# Side-chain changes in a minibinder against precorrin-2 dehydrogenase

The target is precorrin-2 dehydrogenase from Aquificaceae.

Target sequence: MSSYFPVYLDLKDKEVLVIGGGRVATRKVKTLLEFTKNITIVSPKVTEELKNLIKEKKIKWIDRKFKPSDLKDKFLVVVAVDDIKLQKRVFNLCEKRGILCNSVDSPKYCNFIFPSIIKRGDLVISISTSGKVPALSRALREKIEECLPENIEEIMKELEIIRKSEEKGEERQKKLLRLARELLKNF

Starting binder sequence: SLNMSEEEAQEIYDLLKAGKYEEALDIMQDLLDANGQDALLDESWDAYEAGTPEAYWNIFDKVREAAQ

The predicted pose of the binder on its target:
């Protein structure tokens, strides 16, 4: 039985470390950039695309191999290299320090997992099979994304205005739910 | 400074003598991390990357010195 409990982490003012600079690292950095710019990359080499992202988004690049001191003050670490021994050692350091660690494609050296993500403004939908069937998670993400109204961000903004302008309580809560159901009726 | 028991030192030595370098390194890195020995912890990583018996023995010498 999987013990992966779904949460949304607030990455504001949290430092993220990505170990590696290949295609996997580039993909993970692109995903993380939708949520934070507090990203440090440690790798002696990066893809051309990642180099452009580093410059354009002004994210930090340490142009060398990883050292344990790179974990100082890090909240979340992605190990995007395929060196199993390195993955194990980084994971062990993270575990002892209470740092979130994901070693890509190595569930044994992860204490959290990434879901499939749909992001439309502040609306975030996460899909996970707990790492069991990634193809199913992707397929579900695609179907759900097709079903979302093109104006879902506008719907959210309308509901948010009502929430902020009306008195907190059960009646506002019931009104918001009823209106949300009406606005989503046609998708 | 570094807190290392005589039992821990002997265990590390026995593992190194048996050629079980990564197991010895695990114990040393746990001790270095627990004792806030950041510079030596980084240096132990260099030993891991070098991967030679000499590098592992050298880092153990430094760990013993730090424990004095």
């Amino acid at each position: 039985m999987s013990s992966y409990f779904p949460v949304y982490l607030d990455l504001k003012d949290k430092e993220v470390l990505v170990i590696g600079g290949g295609r996997v690292a580039t993909r993970k950095v692109k995903t993380l950039l939708e949520f934070t710019k507090n990203i440090t990359i440690v790798s002696p080499k990066v893809t051309e695309e990642l180099k452009n992202l580093i410059k354009e988004k002004k994210i930090k690049w340490i142009d060398r191999k990883f050292k344990p001191s790179d974990l100082k003050d890090k909240f979340l670490v992605v190990v995007a290299v395929d060196d199993i021994k390195l993955q194990k050692r980084v994971f062990n350091l993270c575990e002892k320090r209470g740092i979130l660690c994901n070693s890509v494609d190595s569930p044994k050296y992860c204490n959290f997992i990434f879901p499939s993500i749909i992001k439309r403004g502040d609306l975030v939908i996460s899909i996970s099979t707990s790492g069991k069937v990634p193809a199913l998670s992707r397929a579900l993400r695609e179907k759900i994304e097709e079903c979302l109204p093109e104006n879902i961000e506008e719907i959210m903004k309308e509901l948010e205005i009502i929430r902020k302008s009306e008195e907190k309580g059960e009646e506002r809560q019931k009104k918001l739910l009823r209106l949300a159901r009406e606005l989503l009726k046609n998708f | 400074s570094l807190n290392m028991s005589e039992e821990e030192a002997q265990e590390i030595y026995d593992l190194l003598k048996a050629g079980k370098y990564e197991e010895a390194l695990d114990i040393m890195q746990d001790l270095l991390d627990a004792n806030g020995q950041d510079a030596l912890l980084d240096e132990s990583w260099d030993a891991y990357e070098a991967g030679t018996p000499e590098a592992y023995w050298n880092i153990f010498d430094k760990v013993r010195e730090a424990a004095q």

All structures and outcomes described here are computed, and none is confirmed by experiment.

## The target's basic helical face

The first candidate changes the starting binder, the initial reference, by Glu22Tyr, Trp45Glu and Tyr48Leu. Glu22 forms a salt bridge with target Lys85, and Tyr48 rests on target Arg89. Trp45 lies against target Phe66, Pro68, Leu86, Arg89 and Val90. Introducing these changes is predicted to lower binding, and the reference stands. The candidate has no reliable placement on the target. Replacing an indole with a charged group in a largely nonpolar patch is a plausible cause, though its effect is not isolated.

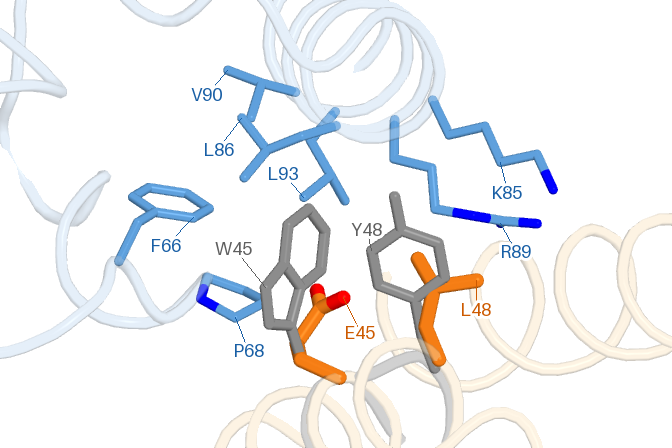
Trp45Glu and Tyr48Leu, laid onto the reference pose near target Phe66, Pro68, Leu86 and Arg89, with old side chains gray, new ones orange and target residues blue. Only one of the repeated predictions is pictured each time, with dashes for its possible hydrogen bonds; only those that persist from model to model count as bonds in the text.

The next candidate carries Glu22His, Asp30Phe and Leu41Met. The original acids pair with target Lys85 and Lys96, respectively, and Leu41 touches target Pro68. With these changes, the modelled complex stays about as stable as before, and the reference is kept. His22 and Phe30 lie against the same lysines without salt bridges, while Met41 also reaches target Leu93. Added packing may offset the lost charge pairs.

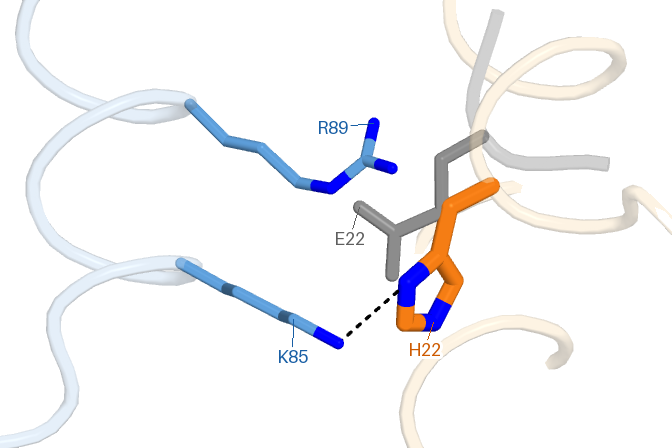
Glu22His beside target Lys85 and Arg89.

Asp30Glu and Asp33Glu lengthen the acids that pair with target Lys96 and Arg97. This form of the binder is expected to grip the target about as tightly, and it is not retained. Both salt bridges persist, and Glu33 adds packing against Arg97. These long, flexible partners probably accommodate either length of acid.

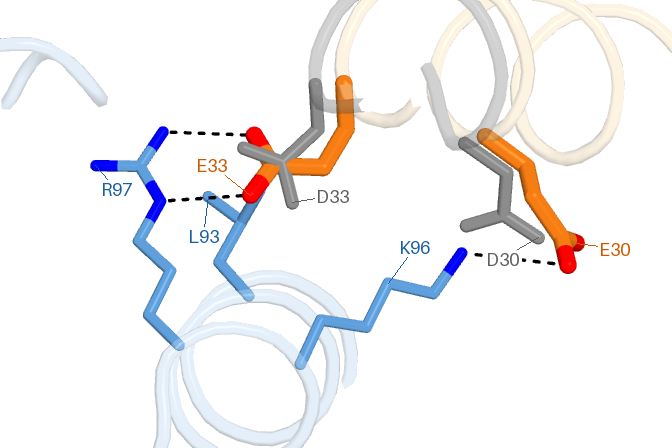
Asp33Glu and Asp30Glu with target Leu93, Lys96 and Arg97.

## The target loop and nearby Arg89

Leu25Ala shortens a side chain resting on target Arg89, and Asp42Leu replaces one that hydrogen-bonds to the backbone and side chain of target Ser69. Set against the reference, the candidate is predicted to bind more weakly and is dropped. Its position on the target is uncertain. Leucine cannot make the aspartate's hydrogen bonds and alanine offers less surface, so either change could contribute.

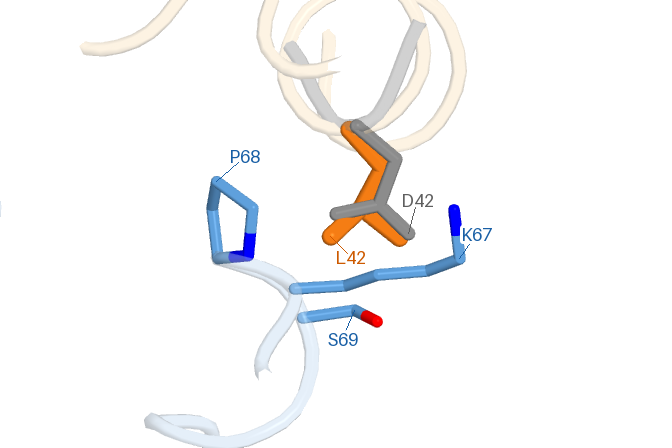
Asp42Leu, laid onto the reference pose beside target Lys67, Pro68 and Ser69.

Gln29Trp, Asp46Glu and Glu49Val come next. Gln29 hydrogen-bonds to target Arg89, Asp46 pairs with target Lys67, and Glu49 only grazes target Lys65 and Phe66. Carrying these changes, the computed complex appears less stable than the reference, which stays in place. No dependable binding geometry emerges. Tryptophan may crowd the space near Arg89, but the three effects cannot be separated.

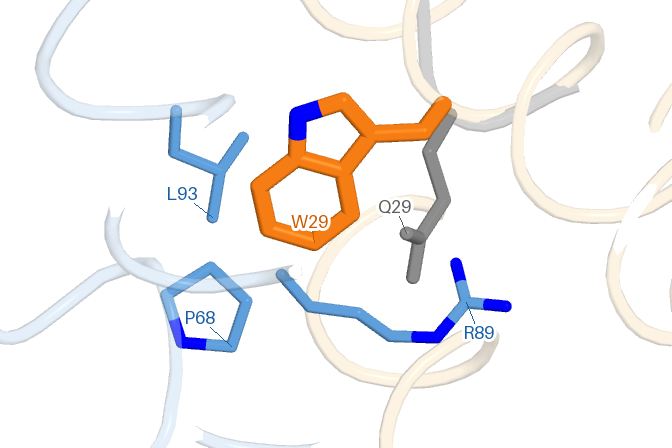
Gln29Trp, laid onto the reference pose near target Pro68, Arg89 and Leu93.

## The binder's second helix

Glu22Arg and Asp30Trp replace the partners of target Lys85 and Lys96. Computationally, this binder compares unfavorably with the reference and is set aside. It cannot be placed with confidence. Since His22 and Phe30 are tolerated alongside Met41, losing the salt bridges seems an incomplete explanation. Repulsion between Arg22 and the basic target surface, or the bulk of Trp30, may matter more.

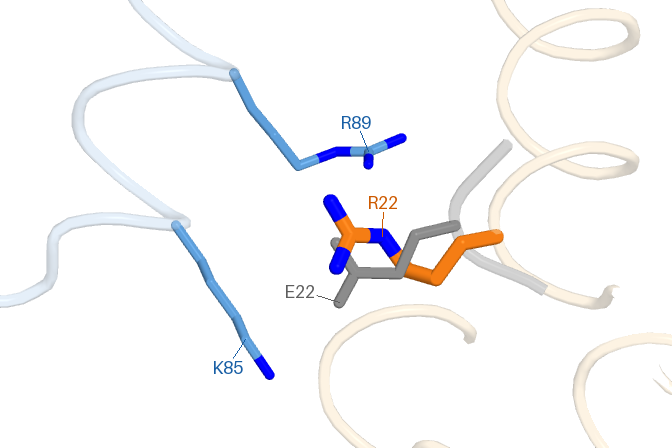
Glu22Arg beside target Lys85 and Arg89.

Glu22Asp and Asp30Glu alter the same two lysine partners while preserving charge. Introducing them is predicted to leave binding essentially intact, and the reference is unchanged. Asp22 pairs with both Lys85 and Arg89 of the target, while Glu30 scarcely reaches Lys96. Binder Tyr48 gains a hydrogen bond to target Asp83, and Glu49 settles against target Lys65. The gains and losses appear to balance.

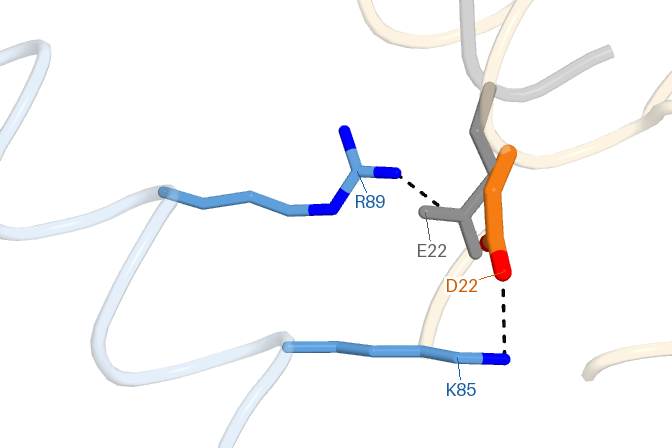
Glu22Asp beside target Lys85 and Arg89.

Leu25Phe enlarges the side chain on target Arg89, while Asp33Glu extends the partner of target Arg97. Owing to this pair, the modelled complex strengthens, and the candidate becomes the reference. Phe25 lies on Arg89, and Glu33 adds packing to its salt bridge. Arg89 also exchanges a hydrogen bond from binder Gln29 for one from Tyr48. Trp45 gains target Leu93 but loses Val90 and its hydrogen bond to the Phe66 backbone. Because Asp33Glu appears neutral alongside Asp30Glu, the likelier contributor is the ring, a good match for arginine's flat, charged end.

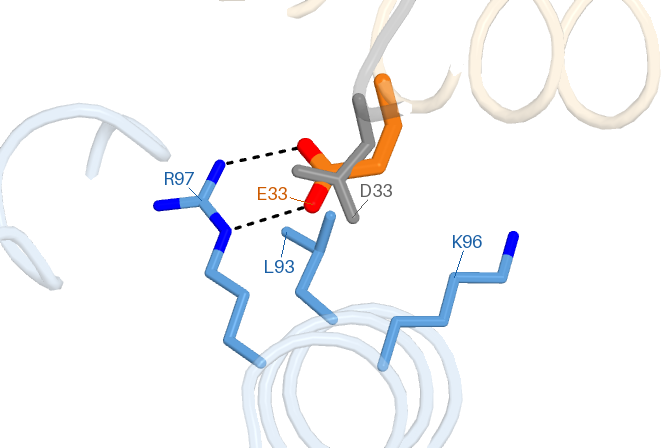
Asp33Glu with target Leu93, Lys96 and Arg97.

Phe25Tyr, Ile27Leu and Asp38Glu follow. Phe25 rests on target Arg89, whereas Ile27 and Asp38 have no consistent target contact. This form is predicted to grip the target more tightly and takes over as the reference. Tyr25 stays on Arg89, Leu27 remains out of contact, and Glu38 reaches target Ser69. Binder Asp26 gains a salt bridge to target Lys88, and Gln29 and Asp30 hydrogen-bond to target Asn92. This wider polar network may outweigh losses at binder Trp45, Tyr48 and Glu49, though no single change can be credited.

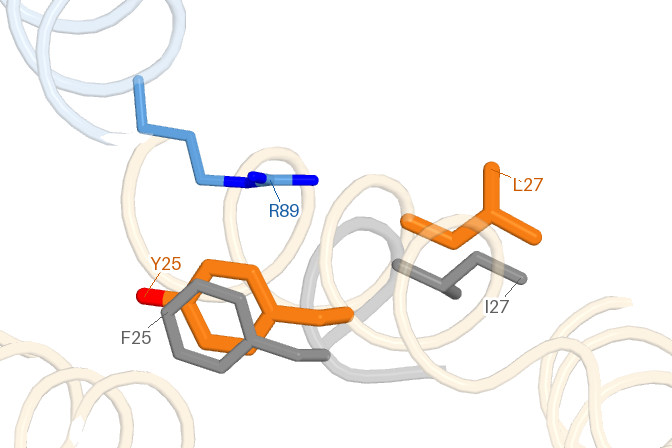
Phe25Tyr and Ile27Leu, shown with target Arg89.

## The binder's third helix

Glu38His, Leu41Lys and Tyr48Phe alter residues touching target Ser69, Pro68 and the Lys85–Arg89 stretch, respectively. Tyr48 also hydrogen-bonds to the backbone of target Leu86. Relative to the reference, the candidate is expected to bind far more weakly and is discarded. It has no well-defined binding position. Lys41 would bring positive charge to a nonpolar contact on a basic surface, and Phe48 lacks the hydrogen-bonding hydroxyl. Both are plausible costs.

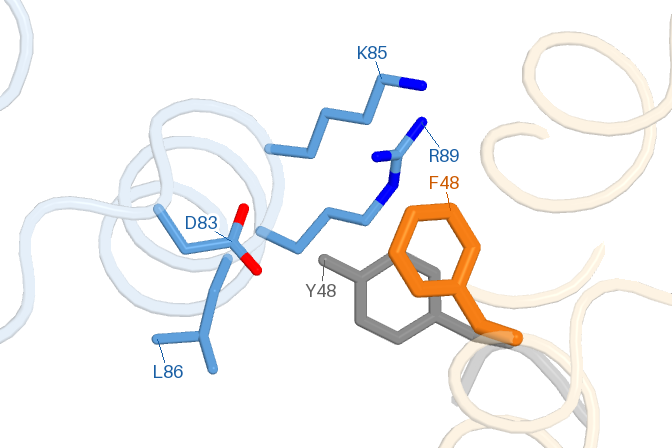
Tyr48Phe, laid onto the reference pose near target Asp83, Lys85, Leu86 and Arg89.

Glu38Asp shortens the residue on target Ser69, and Asp46Tyr replaces the salt-bridge partner of target Lys67. Carrying both, the predicted complex appears much less stable, so the reference holds. Asp38 and Tyr46 only brush target Lys72 and Lys67, and the binder's polar links to Lys88 and Asn92 disappear. Earlier references also have Asp38, so the lost charge pair may be important, although undoing Asp38Glu could contribute too.

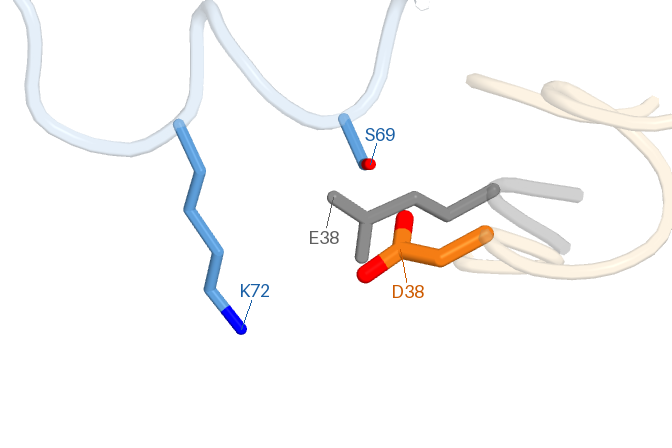
Glu38Asp near target Ser69 and Lys72.

## Contacts at target Arg97, Ser69 and Leu86

Glu33Gln neutralizes a residue that pairs with target Arg97 and lies against Leu93 and Lys96. Asp42Val replaces the hydrogen-bonding partner of target Ser69, which also touches Lys67. In the computation, this binder compares unfavorably with the reference and is not adopted. It docks differently, with Gln33 hydrogen-bonded to the backbone of target Lys65 and Val42 making no lasting contact. The two acids may together fix the binder's orientation.

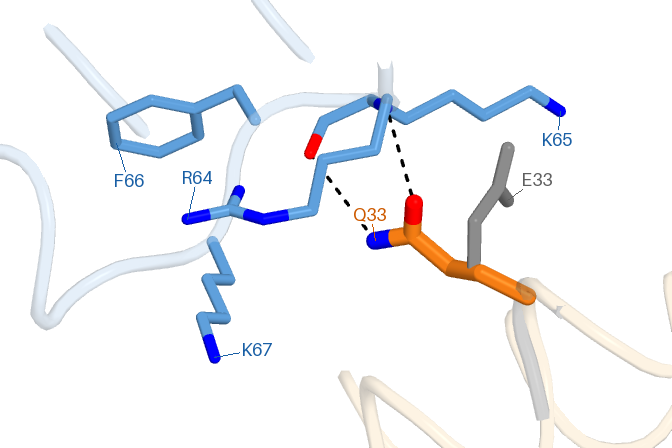
Glu33Gln near target Arg64, Lys65, Phe66 and Lys67, with the reference binder laid onto the new pose.

Glu33Asp and Asp42Ser shorten the same partners of target Arg97 and Ser69. Introducing them is predicted to lower binding sharply, and the reference remains. Asp33 keeps the salt bridge, and binder Glu38 also pairs with Arg97. However, Ser42 loses steady contact, and the hydrogen bonds to target Asn92 vanish. Serine may lack the reach and charge needed to hold the target loop.

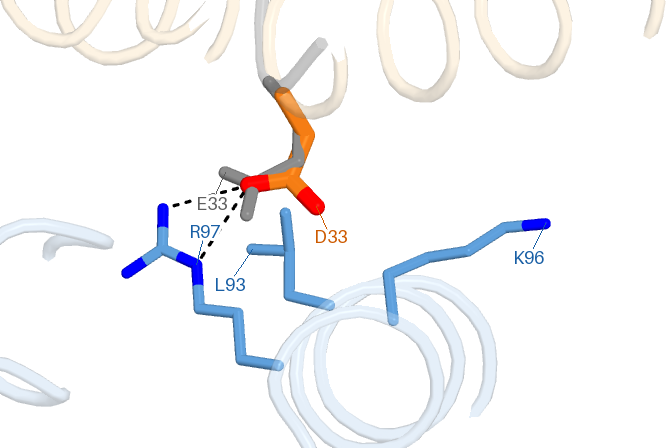
Glu33Asp with target Leu93, Lys96 and Arg97.

Another candidate combines Glu33Asp, again at the partner of target Arg97, with Glu8Lys, at a first-helix position with no regular target contact. Owing to these changes, the computed complex strengthens, and this binder becomes the reference. Asp33 keeps Arg97 and Leu93, while Lys8 stays out of contact. Binder Gln29 now lies against target Arg89, and Tyr48 gains a hydrogen bond to the backbone of target Lys85. The changed residues' own contacts do not explain the gain. The result does point to Asp42Ser as the main cost in the preceding candidate.

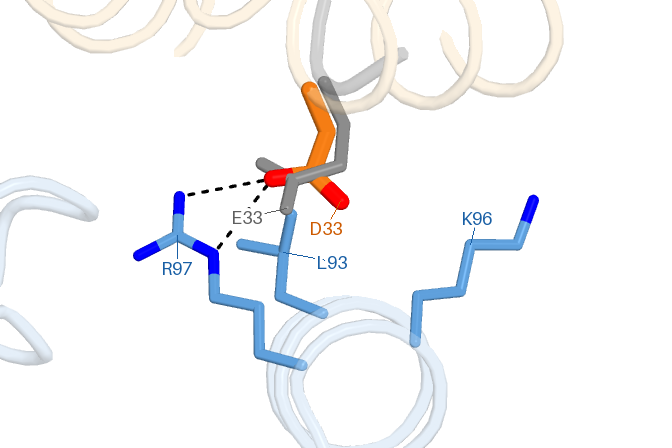
Glu33Asp beside target Leu93, Lys96 and Arg97.

Leu41Phe enlarges the residue on target Pro68, and Tyr48Phe removes the hydroxyl from a residue hydrogen-bonded to the backbones of target Lys85 and Leu86. This form is predicted to grip the target far less tightly, and the reference is retained. Phe41 additionally reaches target Leu93. Phe48 still packs but loses the hydrogen bonds, and binder links to target Lys88 and Asn92 are lost. Both candidates with Phe48 fare much worse, which suggests that the hydroxyl matters, though neither tests it alone.

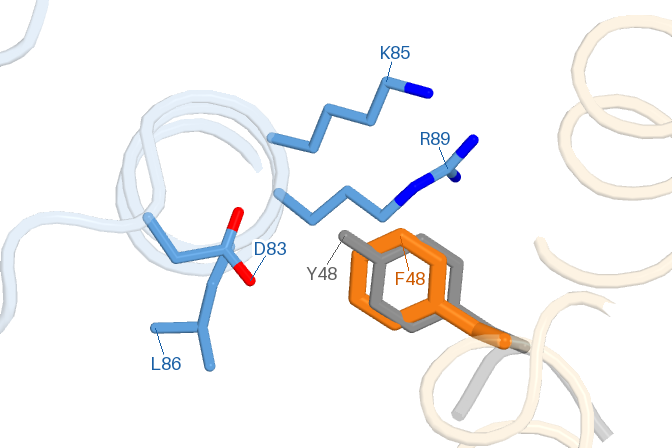
Tyr48Phe with target Asp83, Lys85, Leu86 and Arg89.

## The interface as a whole

The best design carries Glu8Lys, Leu25Tyr, Ile27Leu and Asp38Glu, with position 33 back at aspartate. Its interface is confidently modelled, and it is predicted to bind far better than the starting binder.

Final binder sequence: SLNMSEEKAQEIYDLLKAGKYEEAYDLMQDLLDANGQEALLDESWDAYEAGTPEAYWNIFDKVREAAQ

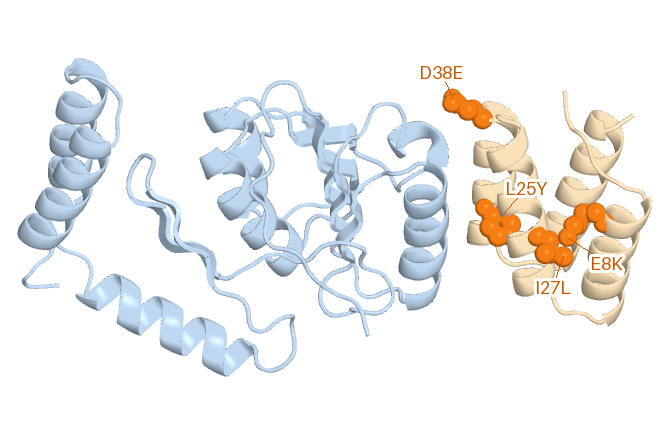
The final complex, with the target pale blue, the binder pale orange and side chains that differ from the start as orange spheres.

The predictions favor acidic side chains around an aromatic center. Binder Trp45 covers target Phe66, Pro68, Leu86 and Arg89, with Leu41 beside it on Pro68. A ring at position 25 suits target Arg89, and Tyr48 combines packing with hydrogen bonds to the target backbone. Binder Glu22, Asp26, Asp30 and Asp33 meet target Lys85, Lys88 and Arg89, Lys96, and Arg97, respectively. Gln29 and Asp30 hydrogen-bond to target Asn92, and Asp42 holds target Ser69. Positions 22, 30 and 33 appear to accept either acid, whereas every candidate that replaces Asp42, Asp46 or Tyr48 fares worse.

With the caution that every candidate combines changes, the predictions disfavor positive charge at binder positions 22 and 41, tryptophan at 29 or 30, an acid in place of Trp45, and loss of the Asp42 carboxylate or Tyr48 hydroxyl.